Tuning a minibinder against peptide deformylase

The target is peptide deformylase from Chloroflexus aurantiacus.

Target sequence: MAIRRILRIDDAEDRKILKMQCRPVKLPDRNLKQLVADMFETMRAAHGVGLAAPQIGIPIQLCIIEIPAEYEERADGSVVEVAPAEPYVLINPRIVKMSGEEVMRDEGCLSLPGWYGMVPRQTWVTVEFQDLNGKHHRLRRAGDLLGWAIQHEVDHLNGILFTERIRDLSTLRDITKERDAQPVDQAP

Starting binder sequence: SEALKRVLRAFFRLKRRSEELGMNYDEAEKLLVEELPEMPEDERRAFEFYGIQYLNQIHLREERRKKR

Co-folded model of the target and the binder:
Amino acid sequence: MAIRRILRIDDAEDRKILKMQCRPVKLPDRNLKQLVADMFETMRAAHGVGLAAPQIGIPIQLCIIEIPAEYEERADGSVVEVAPAEPYVLINPRIVKMSGEEVMRDEGCLSLPGWYGMVPRQTWVTVEFQDLNGKHHRLRRAGDLLGWAIQHEVDHLNGILFTERIRDLSTLRDITKERDAQPVDQAP
Amino acid sequence: SEALKRVLRAFFRLKRRSEELGMNYDEAEKLLVEELPEMPEDERRAFEFYGIQYLNQIHLREERRKKR
């Protein structure tokens, strides 16, 4: 497994790749297992929820999502894992149904570290996709973090960046910098 | 790992403070932004991740109250 370079939205050459319409994956593909392993290692090292293949320079219809493990704090101050992380591999995904109801999500992207903005997302989606063996799956009415992540990652596969979906650009800000001196004014 | 435990304890302190004071989204975001530079550099991305997930939970609760 290897950590891959994550392409940057604010780099002109990287952006060309990030804006591509990704091509379908032909399955089976014996090299894809290693690529997926590299993607999970890369995403975890960057502390992400999702990663799309174009973000590592490979414009194919492949993304991953990992819903983080759940933790609880005990009365003695210790922290315990109460639910495991849930990894997903989505190959050739298609959103086939949407709630029709939107909620605003404060989204970031590993391709623009530290920046967050309020993005309208469907409250749930139904997605069809293939796994590494080419088997077809249907995830019905995925909501909450999973539903949000699916919409975000599928956008990447269509060359759509989260910053393009922000309705109120004043919500786009860098939470890692002192904020009183830098108004956010960009259209990635 | 010990780094993850430190991050989670810091996050739970932030969450407890926010919940005890009934912070709204803007108040909790301000707390997160103030606490980020206090984290060791190699722990900031992890702390940021948990903080943002929490902010989204606050926002979702606020949106649900408006629809009731």

The structures and binding effects described here are computed estimates that would need experimental confirmation.

The first candidate is Val33Asp/Leu36Lys. Both original residues sit on the binder's second helix and rest against Ile175, in a target loop. Predicted effect on affinity: strongly detrimental. Asp33 finds no lasting partner, Lys36 only grazes Ile175, and binder Glu48 loses its hold on target Tyr116. Charged groups are probably poor cover for this greasy spot. The starting design remains the incumbent.

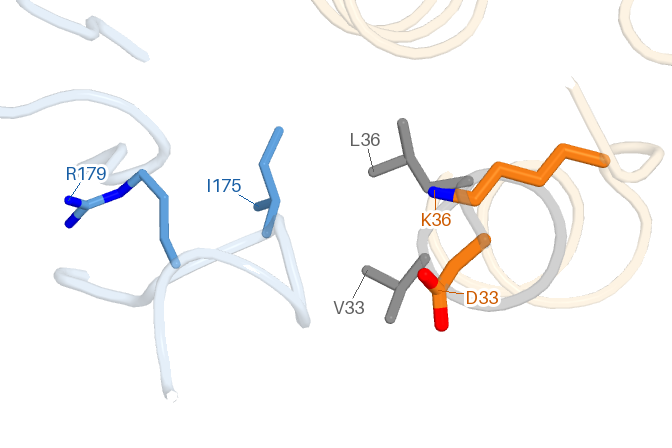
Val33Asp/Leu36Lys near target Ile175 and Arg179, with old side chains in gray, new ones in orange and target residues in blue. These views use one predicted model apiece and draw its polar contacts as dashes; a bond that most other predictions lack is treated as absent in the text.

Next comes Glu29Tyr/Gln53Tyr. Glu29, on the second helix, forms a salt bridge with target Arg173, while Gln53, on the third, brushes target Val49 and Leu145. This variant's predicted affinity stays level with the incumbent's. Tyr29 lies against target Arg173, Ile175 and Glu178, hydrogen bonding to the two charged residues, and Tyr53 meets Leu145. The gains may be offset by losing the salt bridge and binder Val33's contact with Ile175. Neither change is kept.

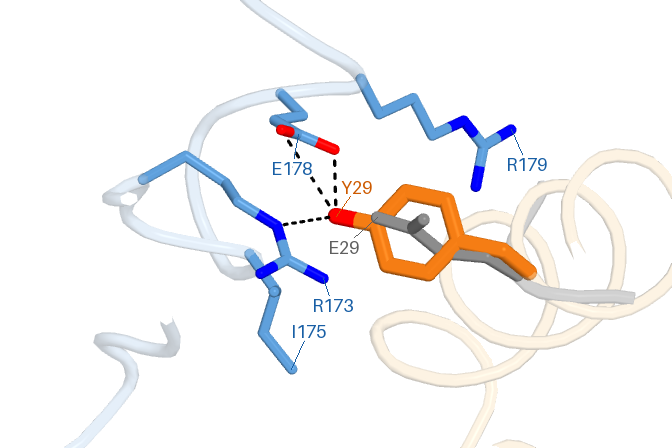
Glu29Tyr with target Arg173, Ile175, Glu178 and Arg179.

The binder is then changed by Arg16Lys/Arg45Tyr/Arg64Leu. Arg16, on the first helix, pairs with target Glu73. On the third helix, Arg45 leans on target His47 and Pro113, and Arg64 has no regular partner. What follows for modelled binding is impairment, so the incumbent stands. Lys16 drops the salt bridge, Tyr45 retains only His47, and Leu64 stays uninvolved. Binder His59 also loses a hydrogen bond to the backbone of target Met104. Any of these losses could contribute.

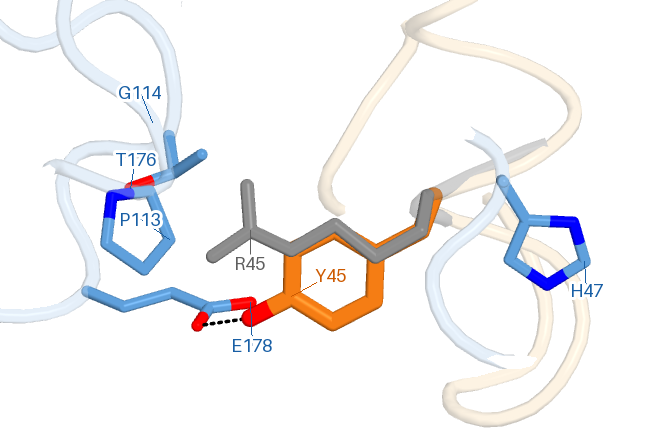
Arg45Tyr with target His47, Pro113 and Gly114.

Glu48Lys/Phe49Gln/Tyr50Phe alters consecutive residues of the third helix. Glu48 hydrogen bonds to target Tyr116 and touches Ile175, Phe49 sits against target Val49 and Pro68, and Tyr50 skims target Tyr71. With these changes included, the binder is expected to underperform the incumbent, and they are dropped. Phe50 settles onto Tyr71, but Lys48 leaves Tyr116 for Ile175 and Thr176, and Gln49 makes only glancing contacts. Lysine cannot accept a hydrogen bond as glutamate does, and glutamine is probably a poor substitute for a ring on a nonpolar surface.

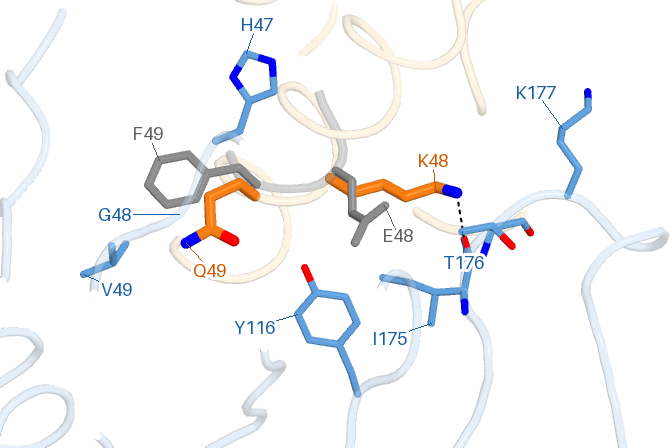
Glu48Lys/Phe49Gln with target His47, Val49, Tyr116, Ile175 and Thr176.

In Arg9Gly/Ile52Met/Asn56Tyr, the first change removes a side chain that lightly touches target Gly77 and Ser78. On the third helix, Ile52 contacts target Tyr116 and Ile175, and Asn56 hydrogen bonds to the backbone of target Asp106. The computed effect on affinity is detrimental, and the incumbent stays. Met52 adds contact with Asp106 and Gly9 touches nothing consistently, while Tyr56 trades the backbone bond for one to target Arg105 and lies against Asp144. Losing that backbone bond may be costly, as may placing a flexible glycine inside the first helix.

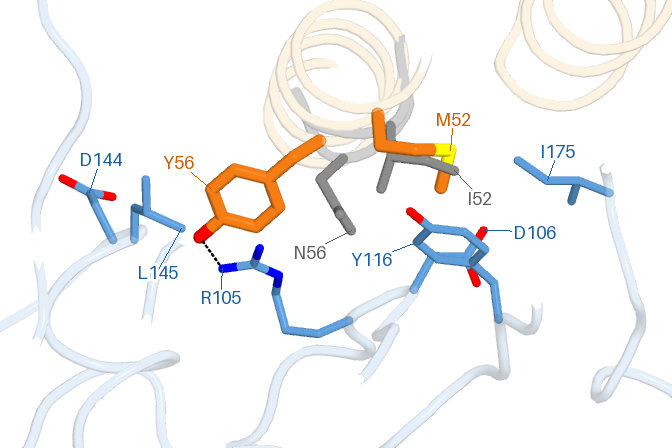
Asn56Tyr/Ile52Met with target Arg105, Asp106, Tyr116, Asp144 and Ile175.

The next candidate is Phe12Val/Leu60Val. Phe12, on the first helix, spreads over target strand residues Tyr71, Glu72, Glu73 and Val79, while Leu60, on the third, just reaches target Val103. Predicted affinity sinks far below the incumbent's, and both changes are discarded. Val12 keeps the same neighbors and Val60 grazes target Asp144, but binder Val33 and Leu36 both come off target Ile175. The smaller side chains may let the binder shift, and valine is also a weaker helix former than either original residue.

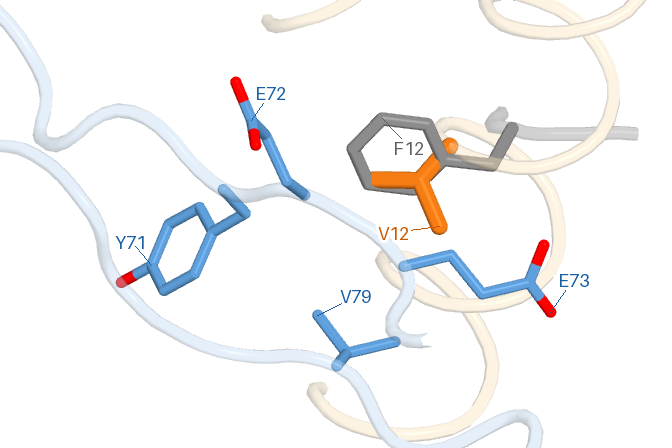
Phe12Val with target Tyr71, Glu72, Glu73 and Val79.

Now the binder is changed by Arg9Lys/Val33Ile/Ile52Met. Arg9 lies at the edge of the interface by target Gly77, Val33 touches target Ile175, and Ile52 touches both Ile175 and Tyr116. The predicted result is enhanced binding, making this the new incumbent. Lys9 stays peripheral, Ile33 holds Ile175, and Met52 again extends to target Asp106. Slightly longer nonpolar side chains plausibly fill this region better. Met52 also appeared in an unsuccessful candidate, however, and no single change can take the credit.

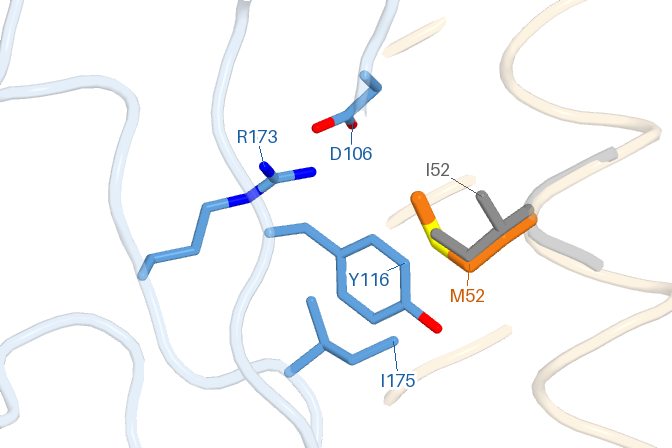
Ile52Met with target Asp106, Tyr116, Arg173 and Ile175.

Leu8Asp/Ala46Ser involves two helices. Leu8, on the first, nestles against target Tyr71 and Val79, and Ala46, on the third, touches target His47. Carrying this pair, the binder is expected to fall well short of the incumbent, which stays. Ser46 gains a hydrogen bond to His47, while Asp8 keeps Val79 but loses Tyr71. A likely cost is stripping water from a carboxylate to place it on a hydrophobic patch.

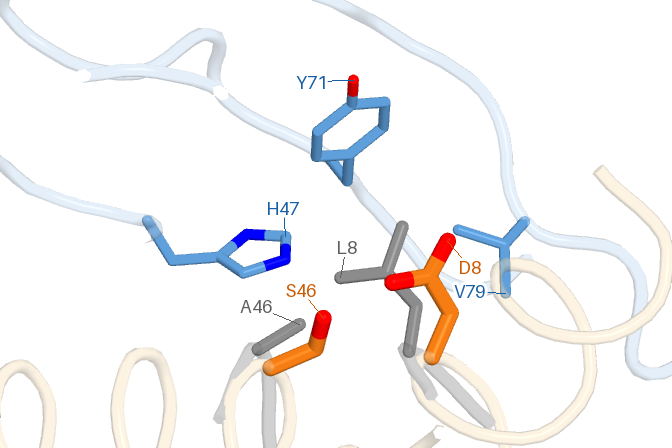
Leu8Asp/Ala46Ser with target His47, Tyr71 and Val79.

Leu4Lys/Lys9Met alters the fringe of the first helix, where Leu4 brushes target Tyr71 and Lys9 brushes target Gly77 and Val79. Expected effect on affinity: detrimental, so neither is retained. Lys4 gains a hydrogen bond to Tyr71, and Met9 remains marginal. These local contacts do not explain the decline, though binder Glu48 again loses its hydrogen bond to target Tyr116.

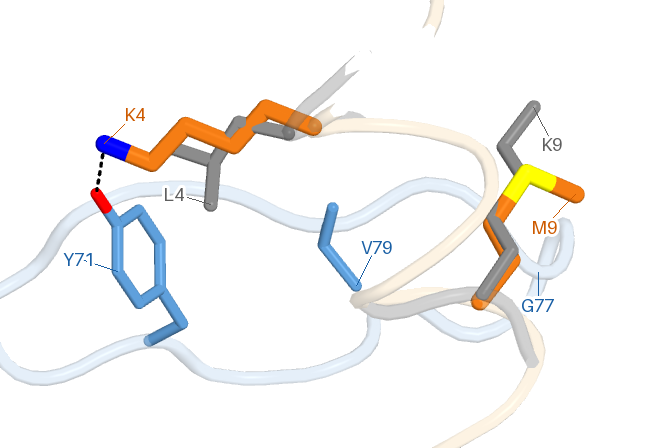
Leu4Lys/Lys9Met with target Tyr71, Gly77 and Val79.

Arg45Gly/Glu63Gln changes widely separated sites on the third helix. Arg45 rests on target His47, and Glu63 hydrogen bonds to the backbone of target Met104. In the model, this variant's affinity rises above the incumbent's, and it takes over. Gly45 hardly reaches His47, while Gln63 keeps the bond and adds close contact with Met104. A neutral amide may sit more comfortably on this acid-rich target strand, and removing Arg45 may relieve crowding, but the two effects cannot be separated.

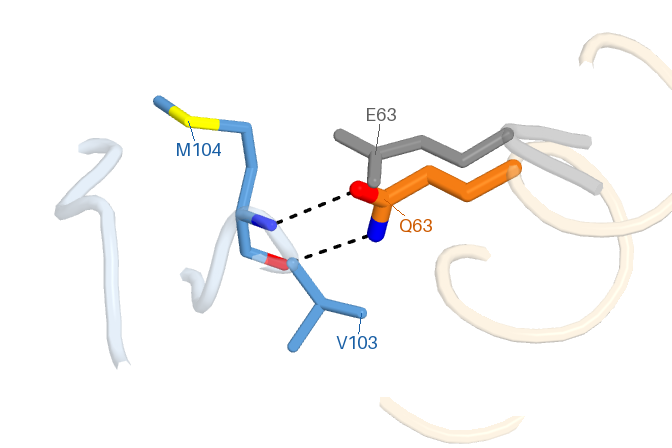
Glu63Gln with target Val103 and Met104.

The binder is next changed by Arg16Leu/Glu29Ala. Arg16 forms a salt bridge with target Glu73, and Glu29 forms one with target Arg173 while sitting near the like charge of target Asp106. No net effect on binding is predicted, and the incumbent is unchanged. Neither replacement has a steady partner. The bridges may be worth little, as is common where water competes, and removing Glu29 may also ease repulsion. This suggests that the lost Arg16 bridge alone does not explain the earlier Arg16Lys candidate.

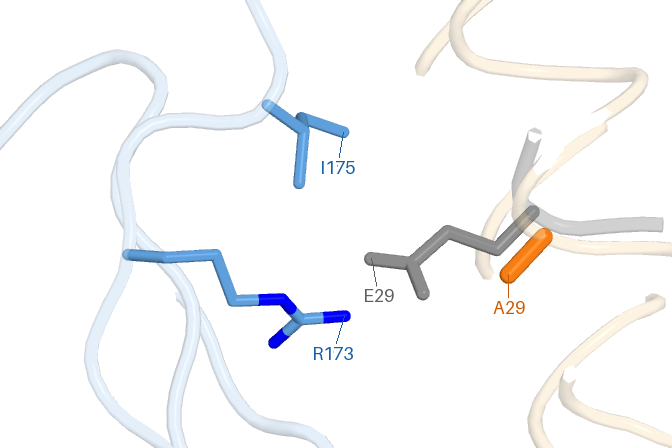
Glu29Ala with target Arg173 and Ile175.

Then comes Leu8Phe/Met52Lys. Leu8 contacts target Tyr71 and Val79, and Met52 spans target Asp106, Tyr116 and Ile175. With both changes in place, the binder is predicted to trail the incumbent, so they are set aside. Phe8 keeps the same partners. Lys52 forms a salt bridge with Asp106, but leaves Ile175 and approaches the positive charge of target Arg173, while binder Asn56 loses its grip on Asp106. The new bridge probably fails to repay what it displaces.

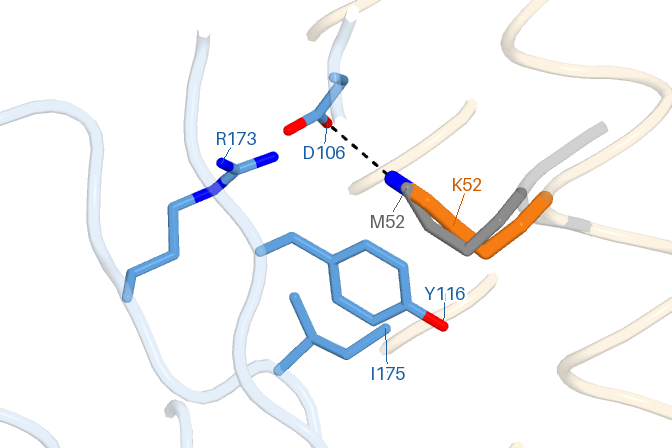
Met52Lys with target Asp106, Tyr116, Arg173 and Ile175.

In Phe12Gln/Ala46His/Asn56Trp, Phe12 starts out covering target Tyr71, Glu72, Glu73 and Val79, and Ala46 touches target His47. Asn56 lies against target Arg105 and bonds to the backbone of Asp106. The modelled effect on affinity is severely detrimental, and the incumbent remains. No reliable bound arrangement emerges, so there are no new contacts to interpret. Removing an aromatic anchor while enlarging two small interface residues could disrupt the fit in several ways.

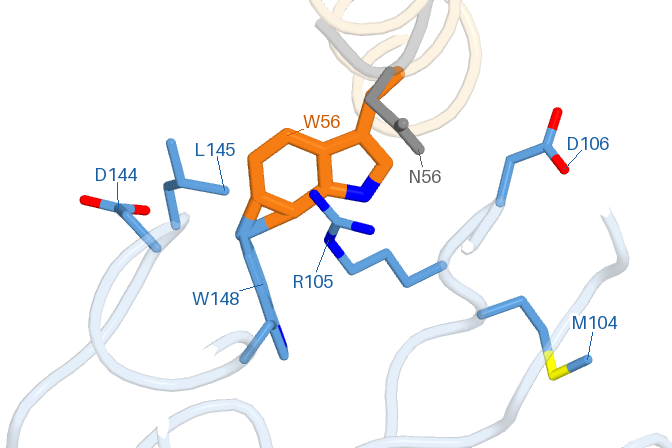
Asn56Trp with target Met104, Arg105, Asp106, Asp144, Leu145 and Trp148.

Phe12Leu/Ile33Phe replaces the ring over the target's Tyr71 patch and the side chain resting on target Ile175. Computed affinity drops below the incumbent's, and the pair is not kept. Leu12 holds Glu72, Glu73 and Val79 but loses Tyr71, while Phe33 keeps Ile175 and reaches target Glu178. Every candidate replacing Phe12 has fared worse, which suggests its broad ring matters, although other changes always came along.

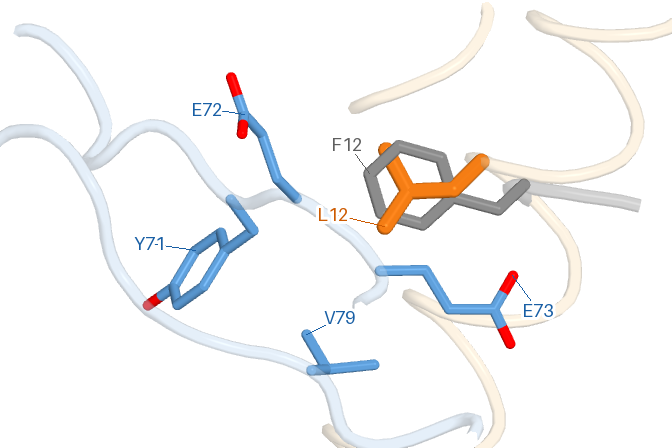
Phe12Leu with target Tyr71, Glu72, Glu73 and Val79.

The binder is changed by Ala46Gly/His59Leu, both on the third helix. Ala46 touches target His47, and His59 lies on target Met104 and Met118. What follows is a predicted gain in binding, and this candidate becomes the incumbent. Gly46 is left with only faint contact, while Leu59 rests on target Arg105 and Met118. Leucine may better suit the methionine and the arginine's hydrocarbon stem. Glycine could also help by making room, consistent with the poor showing of candidates carrying serine or histidine there.

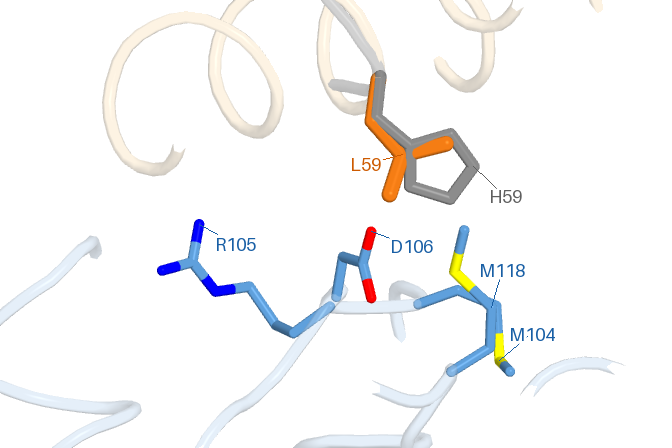
His59Leu with target Met104, Arg105, Asp106 and Met118.

Another candidate is Leu4Asp/Glu29Met/Lys30Gly. Leu4 skims target Tyr71, Glu29 pairs with target Arg173 near Asp106, and Lys30, on the second helix, has no consistent partner. With these changes included, the binder is expected to track the incumbent closely, and they are not adopted. Asp4 and Gly30 make no lasting contacts, and Met29 only brushes Asp106, Arg173 and target Ile175. The Glu29 salt bridge again looks dispensable.

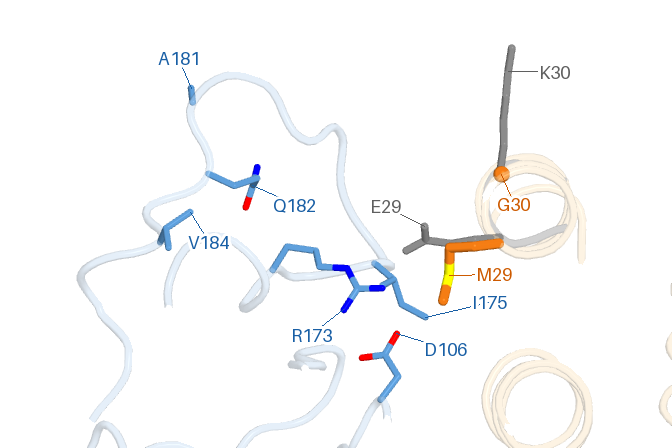
Glu29Met/Lys30Gly with target Asp106, Arg173 and Ile175.

The best design overall carries Arg9Lys/Val33Ile/Arg45Gly/Ala46Gly/Ile52Met/His59Leu/Glu63Gln. It is predicted to bind far better than the starting design, and its interface is modelled with confidence.

Final binder sequence: SEALKRVLKAFFRLKRRSEELGMNYDEAEKLLIEELPEMPEDERGGFEFYGMQYLNQILLREQRRKKR

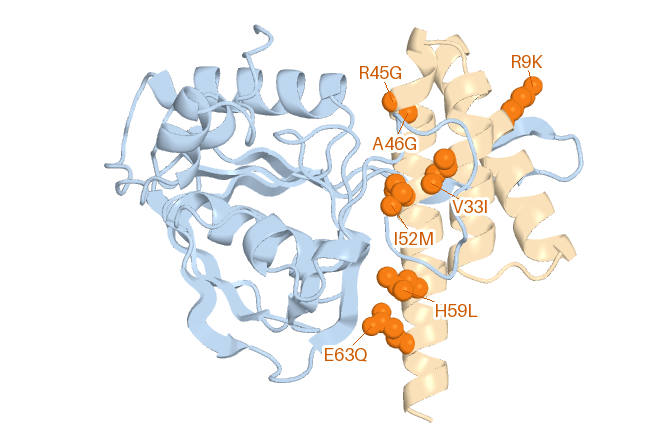
The whole final complex, with the target in pale blue, the binder in pale orange and side chains that differ from the start as orange spheres.

Since the changes came in groups, the lessons are inferences. The predictions chiefly favor nonpolar cover for two target patches. The one around Tyr71 and Val79 takes leucine at binder position 8 and phenylalanine at 12. The one around Ile175 and Tyr116 takes isoleucine at 33, leucine at 36 and methionine at 52. Elsewhere, binder Phe49 covers target Val49 and Pro68, Leu59 meets target Met118, and Leu60 meets target Trp148.

The predictions also favor keeping a few well-placed hydrogen bonds: binder Glu48 to target Tyr116, Tyr25 to target Asp106, and the amides of Asn56 and Gln63 to the target backbone at Asp106 and Met104. Beside target His47, the best design uses glycine at binder positions 45 and 46, while the salt bridges from 16 and 29 appear optional. The changes to avoid, on this computed evidence, are charges at binder positions 8, 33, 36 and 52, loss of the rings at 12 and 49, and bulky aromatics at 56.